# A nanobody against A3DCH1, side chain by side chain

A surface that mixes aromatic rings with charged groups poses a double problem: a binder must cover the rings while replacing the water it strips from their polar neighbours. Our site, on the protein with UniProt accession A3DCH1, is such a surface.

The target sequence, possibly a single domain of that protein: NDLLYERTFDEGLCFPWHTCEDSGGKCDFAVVDVPGEPGNKAFRLTVIDKGQNKWSVQMRHRGITLEQGHTYTVRFTIWSDKSCRVYAKIGQMGEPYTEYWNNNWNPFNLTPGQKLTVEQNFTMNYPTDDTCEFTFHLGGELAAGTPYYVYLDDVSLYDP

The starting nanobody (VHH): QLQLVESGGGLVQPGGSLRLSCEASGFTFSSYAMGWYRQAPGKQRELVAFISSGGSTNYADSVKGRFTISRDNAKNTVYLQMNSLRPEDTAIYYCVKDRGTPWGSEDYWGKGTPVTVSS

Predicted starting complex, target first:
């Protein structure tokens, strides 16, 4: 059972994936064909202004409930046309902003021309929480020289 | 002081149309993405339509092709044009401003405008 409504983007749809802009951050999004991969589409974030903070530019999926005691598999493929970092996390979308998965607080490094595929497990050790989101922070010190693209594809939050 | 004021809701027959407006103040409107959520009786709030600061849009499947979100940055206003309304669209509709934080994002919500679709 996958907790994400939209995972592959291959039909040209991205709902409920959307963006966040804060503290001078500016971005936009589209679903685009992946060059050299007929029939494959990805969510493309355009980073236009990095803003002041890591969270100033985000792409995210809300409407997630994490159940206490469940072990989830998080998976995604992400890449960019510039060398940049991305801080990925799954956690509360409001106070106190508890992060239930965040790659041990380490951003991922993206290298131009290389797709990064991430697959990790985590166990929900907190009480069941229906206020969760899966978000990628791309602003501030994480960013490359703007403008540039970050692509997300084959994203999953699986509860076996 | 940040404010979001929704208007344009009301009672409408199935197949009818309404245009919701949300006038924003207290922040630099053109710098933020905006969204419309709705909450039907006994249900959780759900995202209906989203628009980035640059004008890119996203819609729930249940409203795609029937609803259109738009923004007018000169008037600090976001709109939801709702066509071909159905009884299941009955809900309180909320205008929402997204806001990022170090640990996630925090939304600011308007008071809501009720929409009732019934014969």
């Amino acid at each position: 059972n996958d907790l994400l409504y939209e995972r592959t983007f291959d039909e040209g749809l991205c709902f409920p994936w959307h963006t966040c802009e804060d503290s001078g951050g500016k971005c936009d999004f589209a679903v685009v064909d992946v060059p050299g991969e007929p029939g494959n589409k990805a969510f493309r974030l355009t980073v236009i202004d990095k803003g002041q903070n890591k969270w100033s530019v985000q792409m995210r999926h809300r409407g997630i409930t994490l159940e206490q005691g469940h072990t989830y598999t998080v998976r995604f493929t992400i890449w960019s046309d510039k060398s940049c970092r991305v801080y990925a996390k799954i956690g509360q979308m409001g106070e106190p902003y508890t992060e239930y998965w965040n790659n041990n607080w380490n951003p991922f490094n993206l290298t131009p021309g290389q797709k990064l595929t991430v697959e990790q497990n985590f166990t929900m050790n907190y009480p069941t929480d229906d206020t969760c989101e899966f978000t990628f922070h791309l602003g501030g010190e994480l960013a490359a020289g703007t403008p540039y693209y970050v692509y997300l594809d084959d994203v999953s939050l699986y509860d076996p | 002081q940040l404010q979001l004021v929704e208007s344009g809701g009301g009672l409408v027959q199935p197949g009818g149309s309404l245009r919701l407006s949300c006038e924003a103040s207290g922040f630099t409107f053109s710098s933020y993405a905006m969204g419309w959520y709705r909450q039907a009786p006994g249900k959780q709030r759900e995202l209906v339509a989203f628009i980035s600061s640059g004008g890119s849009t996203n819609y729930a499947d249940s409203v795609k092709g029937r609803f259109t979100i738009s923004r007018d940055n000169a008037k600090n206003t976001v709109y939801l044009q709702m066509n071909s309304l159905r009884p299941e669209d009955t809900a309180i509709y909320y205008c929402v401003k997204d806001r990022g934080t170090p640990w996630g994002s925090e939304d600011y919500w308007g008071k809501g405008t009720p929409v009732t679709v019934s014969s």

Every structure here is predicted, and every outcome is computed from those models rather than measured. Numbering runs sequentially along each chain, not by an antibody scheme. All substitutions are in the binder, and each mutant is made from and compared with the working design, the best so far. We begin without a reliable placement of the nanobody on the target.

## CDR1 and CDR3

G35A/V96A, in CDR1 and at the base of CDR3, makes no difference to the calculation. Adding a methyl group at one position and trimming a branched side chain at the other leaves the binding mode undefined, so we keep the starting sequence.

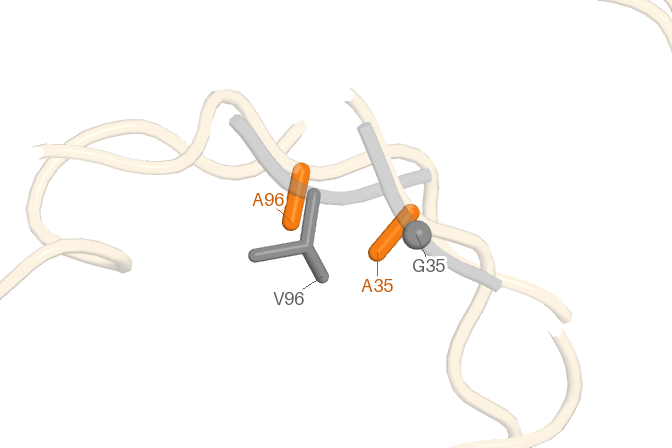
G35A/V96A, with old side chains gray and new ones orange; target residues, blue in these close-ups, are too distant to appear here. Each close-up shows one of several predicted models, with close polar atoms joined by dashes; the text counts only contacts that most of the models share.

S105A, which removes a hydroxyl from CDR3, is computed to be neutral. There is still no dependable pose from which to read contacts, and the substitution is dropped.

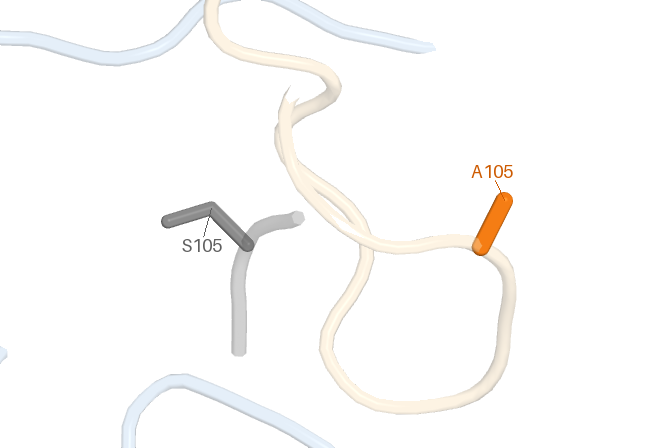
S105A, with the old binder superposed on the new pose and no target residue near enough to draw.

F27R/V96A fares just as poorly in silico as the start. Trading a CDR1 ring for a positive charge, alongside the smaller residue at 96, does not settle the complex, and the working design is unchanged.

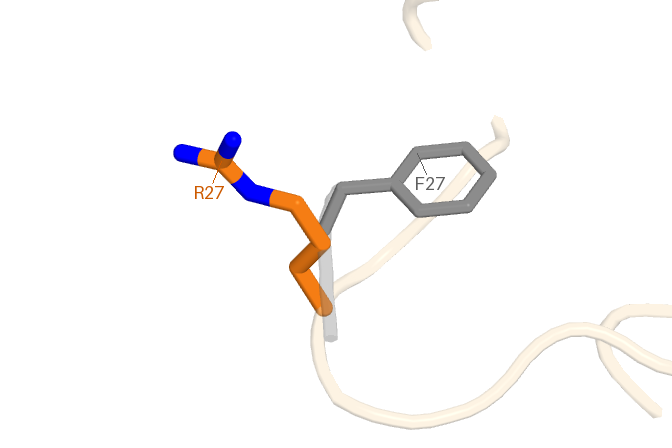
F27R, with the old binder overlaid on the new pose and no target residue in range.

## Framework position 61 and the loops

D61Y/V96A is favored by the calculation and becomes the working design. A framework carboxylate gives way to an aromatic ring, but the pose remains too uncertain for contacts to explain the gain. Since V96A brings no improvement in its earlier pairings, I suspect the tyrosine, although it is not tested alone.

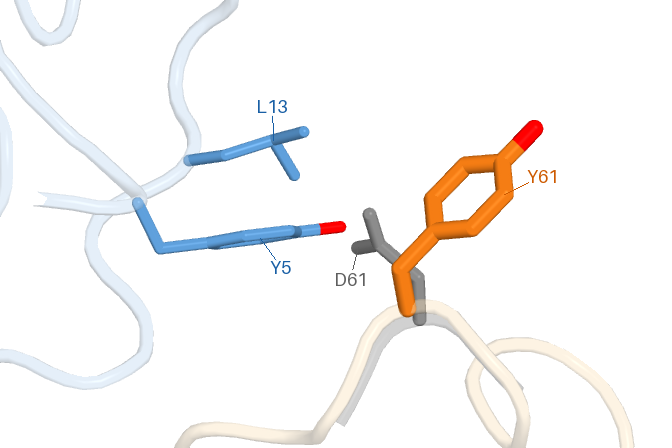
D61Y beside target Tyr5 and Leu13.

For Y61D/T101W/W103Y, the predicted effect is negative. The mutant restores the framework aspartate, puts an indole at 101 and shrinks the ring at 103. Without a trustworthy pose, I cannot say how these CDR3 changes meet the target.

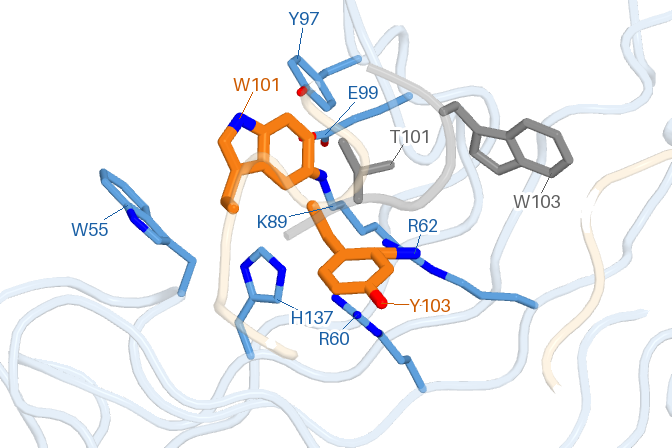
T101W/W103Y near target Trp55, Arg60, Arg62 and Tyr97, with the old binder superposed on the new pose.

Y61D/T101N/W103Y also underperforms in silico. A small amide at 101 fails to rescue the combination, and the placement stays unresolved. The shared losses of binder Tyr61 and Trp103 are both candidates for the cost.

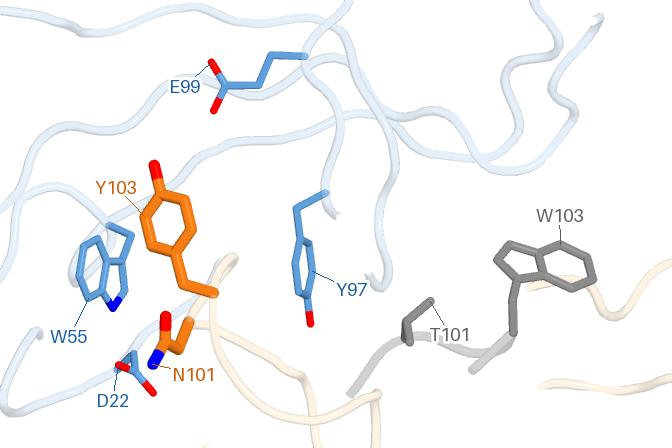
T101N/W103Y near target Asp22, Trp55, Tyr97 and Glu99, with the old binder overlaid on the new pose.

N58H/Y61D is expected to hurt. Here CDR3 is untouched and an imidazole replaces an amide in CDR2, again with no interpretable contacts.

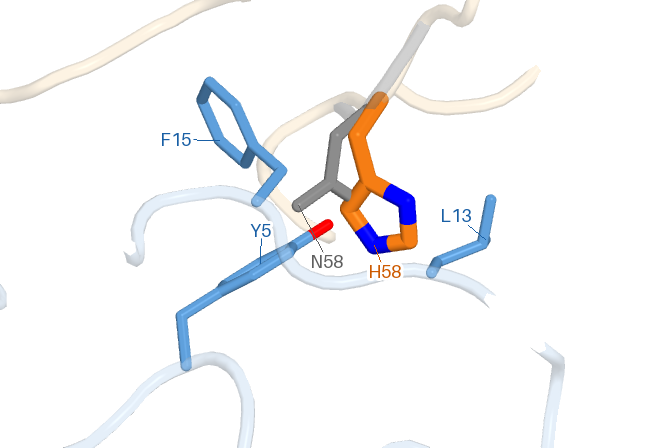
N58H with target Tyr5, Leu13 and Phe15, the old binder superposed on the new pose.

The calculation disfavors N58T/Y61D/D107E, which puts threonine in CDR2 and lengthens a CDR3 acid. This complex, too, is poorly defined. All four of these losing mutants carry Y61D, which suggests that binder Tyr61 matters and makes their other substitutions hard to judge. We stay with D61Y/V96A.

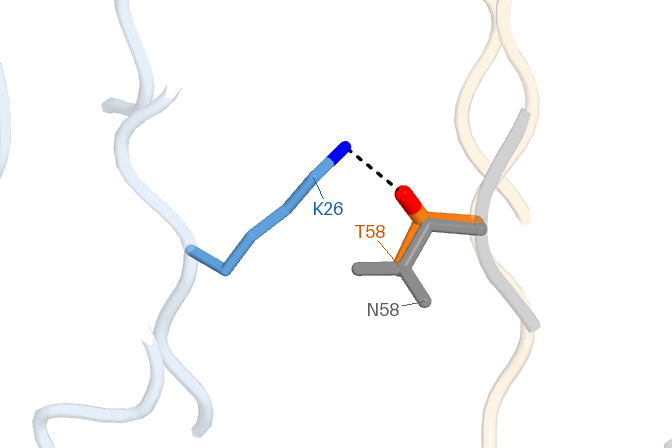
N58T with target Lys26, the old binder overlaid on the new pose.

## Position 58 in CDR2 and position 100 in CDR3

N58T/G100S outperforms the working design in silico, and both substitutions are carried forward. The model now gives a well-defined complex. Binder Thr58 lies against target Cys14, Phe15 and Phe29 and hydrogen-bonds to the Phe15 backbone. Binder Ser100 bonds to target Asp22 through both its backbone and its side chain.

Threonine plausibly suits its patch because it offers a methyl group to the nonpolar side chains and a hydroxyl to the main chain, while serine is a compact donor for a carboxylate. They arrive together, with no reliable earlier contacts for comparison, so the credit belongs to the pair.

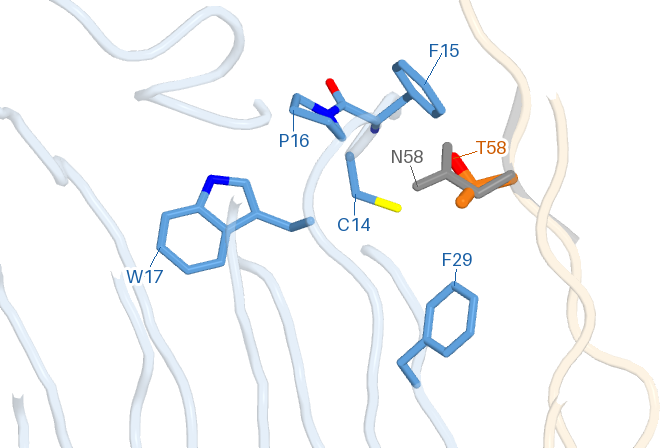
N58T among target Cys14, Phe15, Pro16, Trp17 and Phe29.

T58I is computed to be strongly unfavorable. Isoleucine keeps the branched shape of threonine but replaces its hydroxyl with an ethyl group, and the defined pose disappears. This single change suggests that hydrophobic contact with target Phe15 and Phe29 is not enough. The hydrogen bond to the target backbone probably matters, though the extra bulk may also interfere. Thr58 stays.

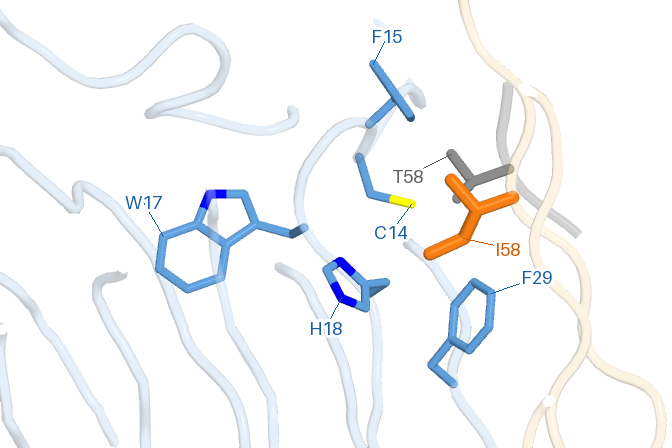
T58I with target Cys14, Phe15, Trp17, His18 and Phe29.

The predicted effect of G35S/T58N/S100G is probably negative, and the mutant is not kept. Binder Asn58 covers the same three target residues as threonine and hydrogen-bonds to the backbones of target Phe15 and Trp17, consistent with a preference for a small polar group here. Gly100 loses the bonds to target Asp22 and only grazes that region, while position 35 makes no lasting contact as either residue.

Elsewhere, binder Ala33 loses its backbone bond to target Glu21, and binder Leu47 leaves target His18. These losses and the one at 100 seem likelier causes than the asparagine, but none is isolated.

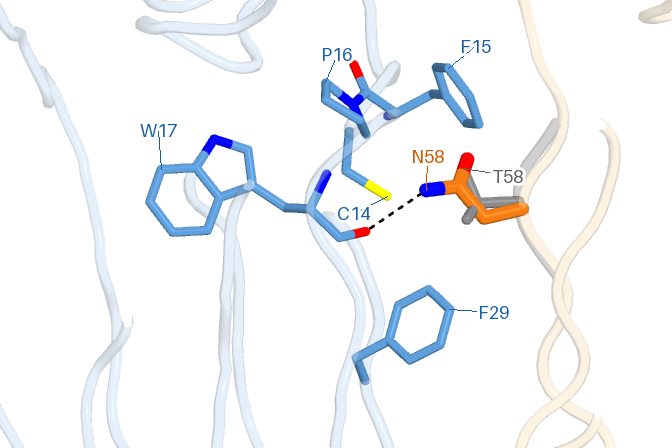
T58N beside target Cys14, Phe15, Pro16, Trp17 and Phe29.

## The target's acidic patch and the framework edge

A33S/G54S/S105T, one substitution in each CDR, is strongly favored by the calculation and becomes the working design. Where binder Ala33 reaches target Glu21 through its backbone, Ser33 uses its hydroxyl. Binder Ser54 rests against target Asp28, which glycine hardly reaches. At 105, serine merely brushes several target residues, whereas threonine sits against Asp22, hydrogen-bonds to Gln58 and bonds through its backbone to Tyr97.

Each change adds only a little volume. My reading is that together they fill small gaps while keeping the surface polar enough for the target's carboxylates, but their individual shares are unknown.

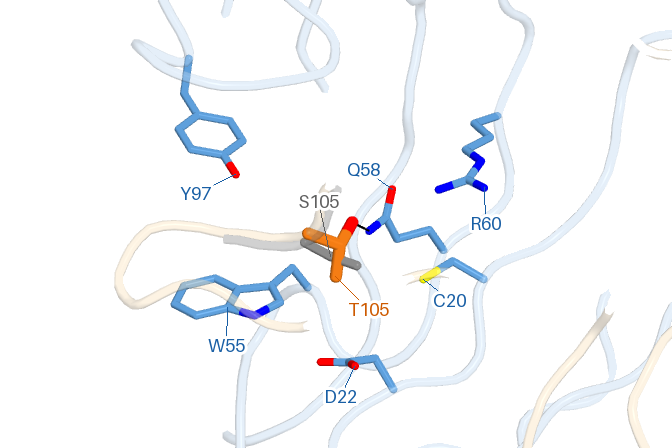
S105T among target Cys20, Asp22, Trp55, Gln58, Arg60 and Tyr97.

G35T/S54G/Y61D slightly underperforms in silico and is set aside. Binder Tyr61 hydrogen-bonds to target Glu6 and leans on Leu13; aspartate gives up both, instead touching and bonding to target Tyr5. A phenol should suit a neighbouring acid and leucine better than a carboxylate does, which agrees with the earlier Y61D mutants.

Binder Gly54 largely lets go of target Asp28, Thr35 finds no consistent partner, and Leu47 again loses target His18. A new bond from binder Ser56 to the backbone of target Phe29 may soften the cost.

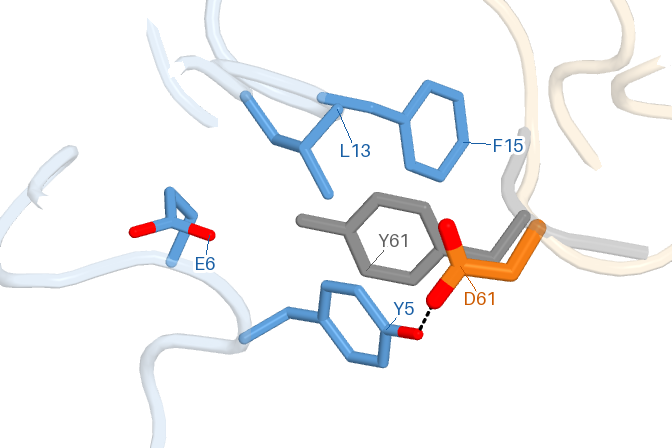
Y61D with target Tyr5, Glu6, Leu13 and Phe15.

S54G/S100G is expected to hurt badly. Contact with target Asp28 fades as before. Binder Ser100, which in this working design hydrogen-bonds to target Asp22 and Ser23, gives way to a glycine that offers only backbone bonds, to target Asp22 and Gln58.

Because the previous mutant carries S54G at little overall cost, I suspect the loss of Ser100, through its hydroxyl or through glycine loosening the loop. Still, the earlier mutant containing S100G has a less clear penalty, so the background or the pairing of two glycines may matter. Both serines stay.

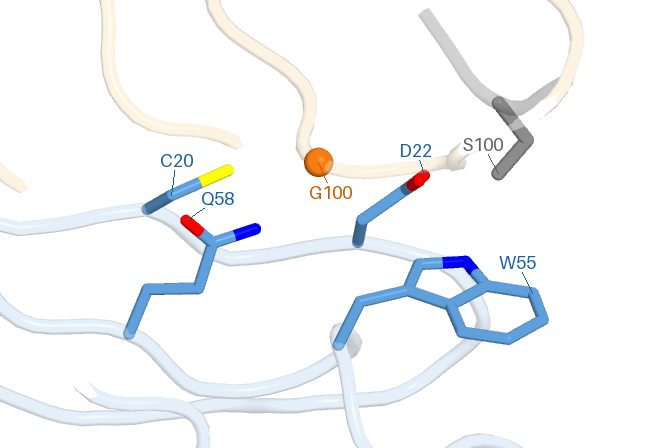
S100G near target Cys20, Asp22, Trp55 and Gln58, with the old binder superposed on the new pose.

## The whole interface

The best design carries A33S/G54S/N58T/D61Y/V96A/G100S/S105T. It far outperforms the start in silico, and its interface is modelled with confidence.

Its sequence: QLQLVESGGGLVQPGGSLRLSCEASGFTFSSYSMGWYRQAPGKQRELVAFISSSGSTTYAYSVKGRFTISRDNAKNTVYLQMNSLRPEDTAIYYCAKDRSTPWGTEDYWGKGTPVTVSS

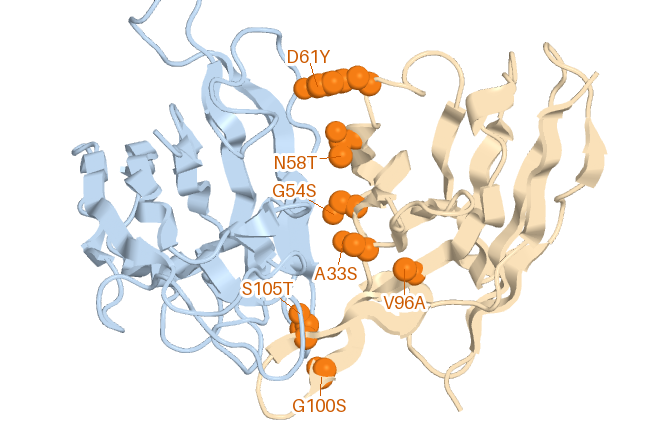
The final complex, with the target pale blue, the binder pale orange and side chains that differ from the start as orange spheres.

Against the target's acids, the predictions favor small hydroxyl-bearing side chains. Binder Ser33 and Ser53 meet target Glu21; Ser52, Ser54 and Ser56 gather at target Asp28; and Ser100 and Thr105 engage target Asp22. At target Phe15 and Phe29, they favor a compact residue at binder position 58 that can both pack and bond to the backbone, as threonine does, with binder Leu47 and Phe50 covering the adjoining surface.

Around the edges, the favored design places binder Tyr61 by target Glu6 and Leu13, and binder Trp103 against target Tyr97. Binder Asp98 and Asp107 form salt bridges with target Arg60 and Arg62, respectively, though none of these edge contacts is tested alone.

The calculations argue against isoleucine at 58, against glycine at both 54 and 100, and more tentatively against aspartate at 61. Overall, they favor a binder that fills the gaps on this surface with modest side chains able to hydrogen-bond to the polar groups they cover.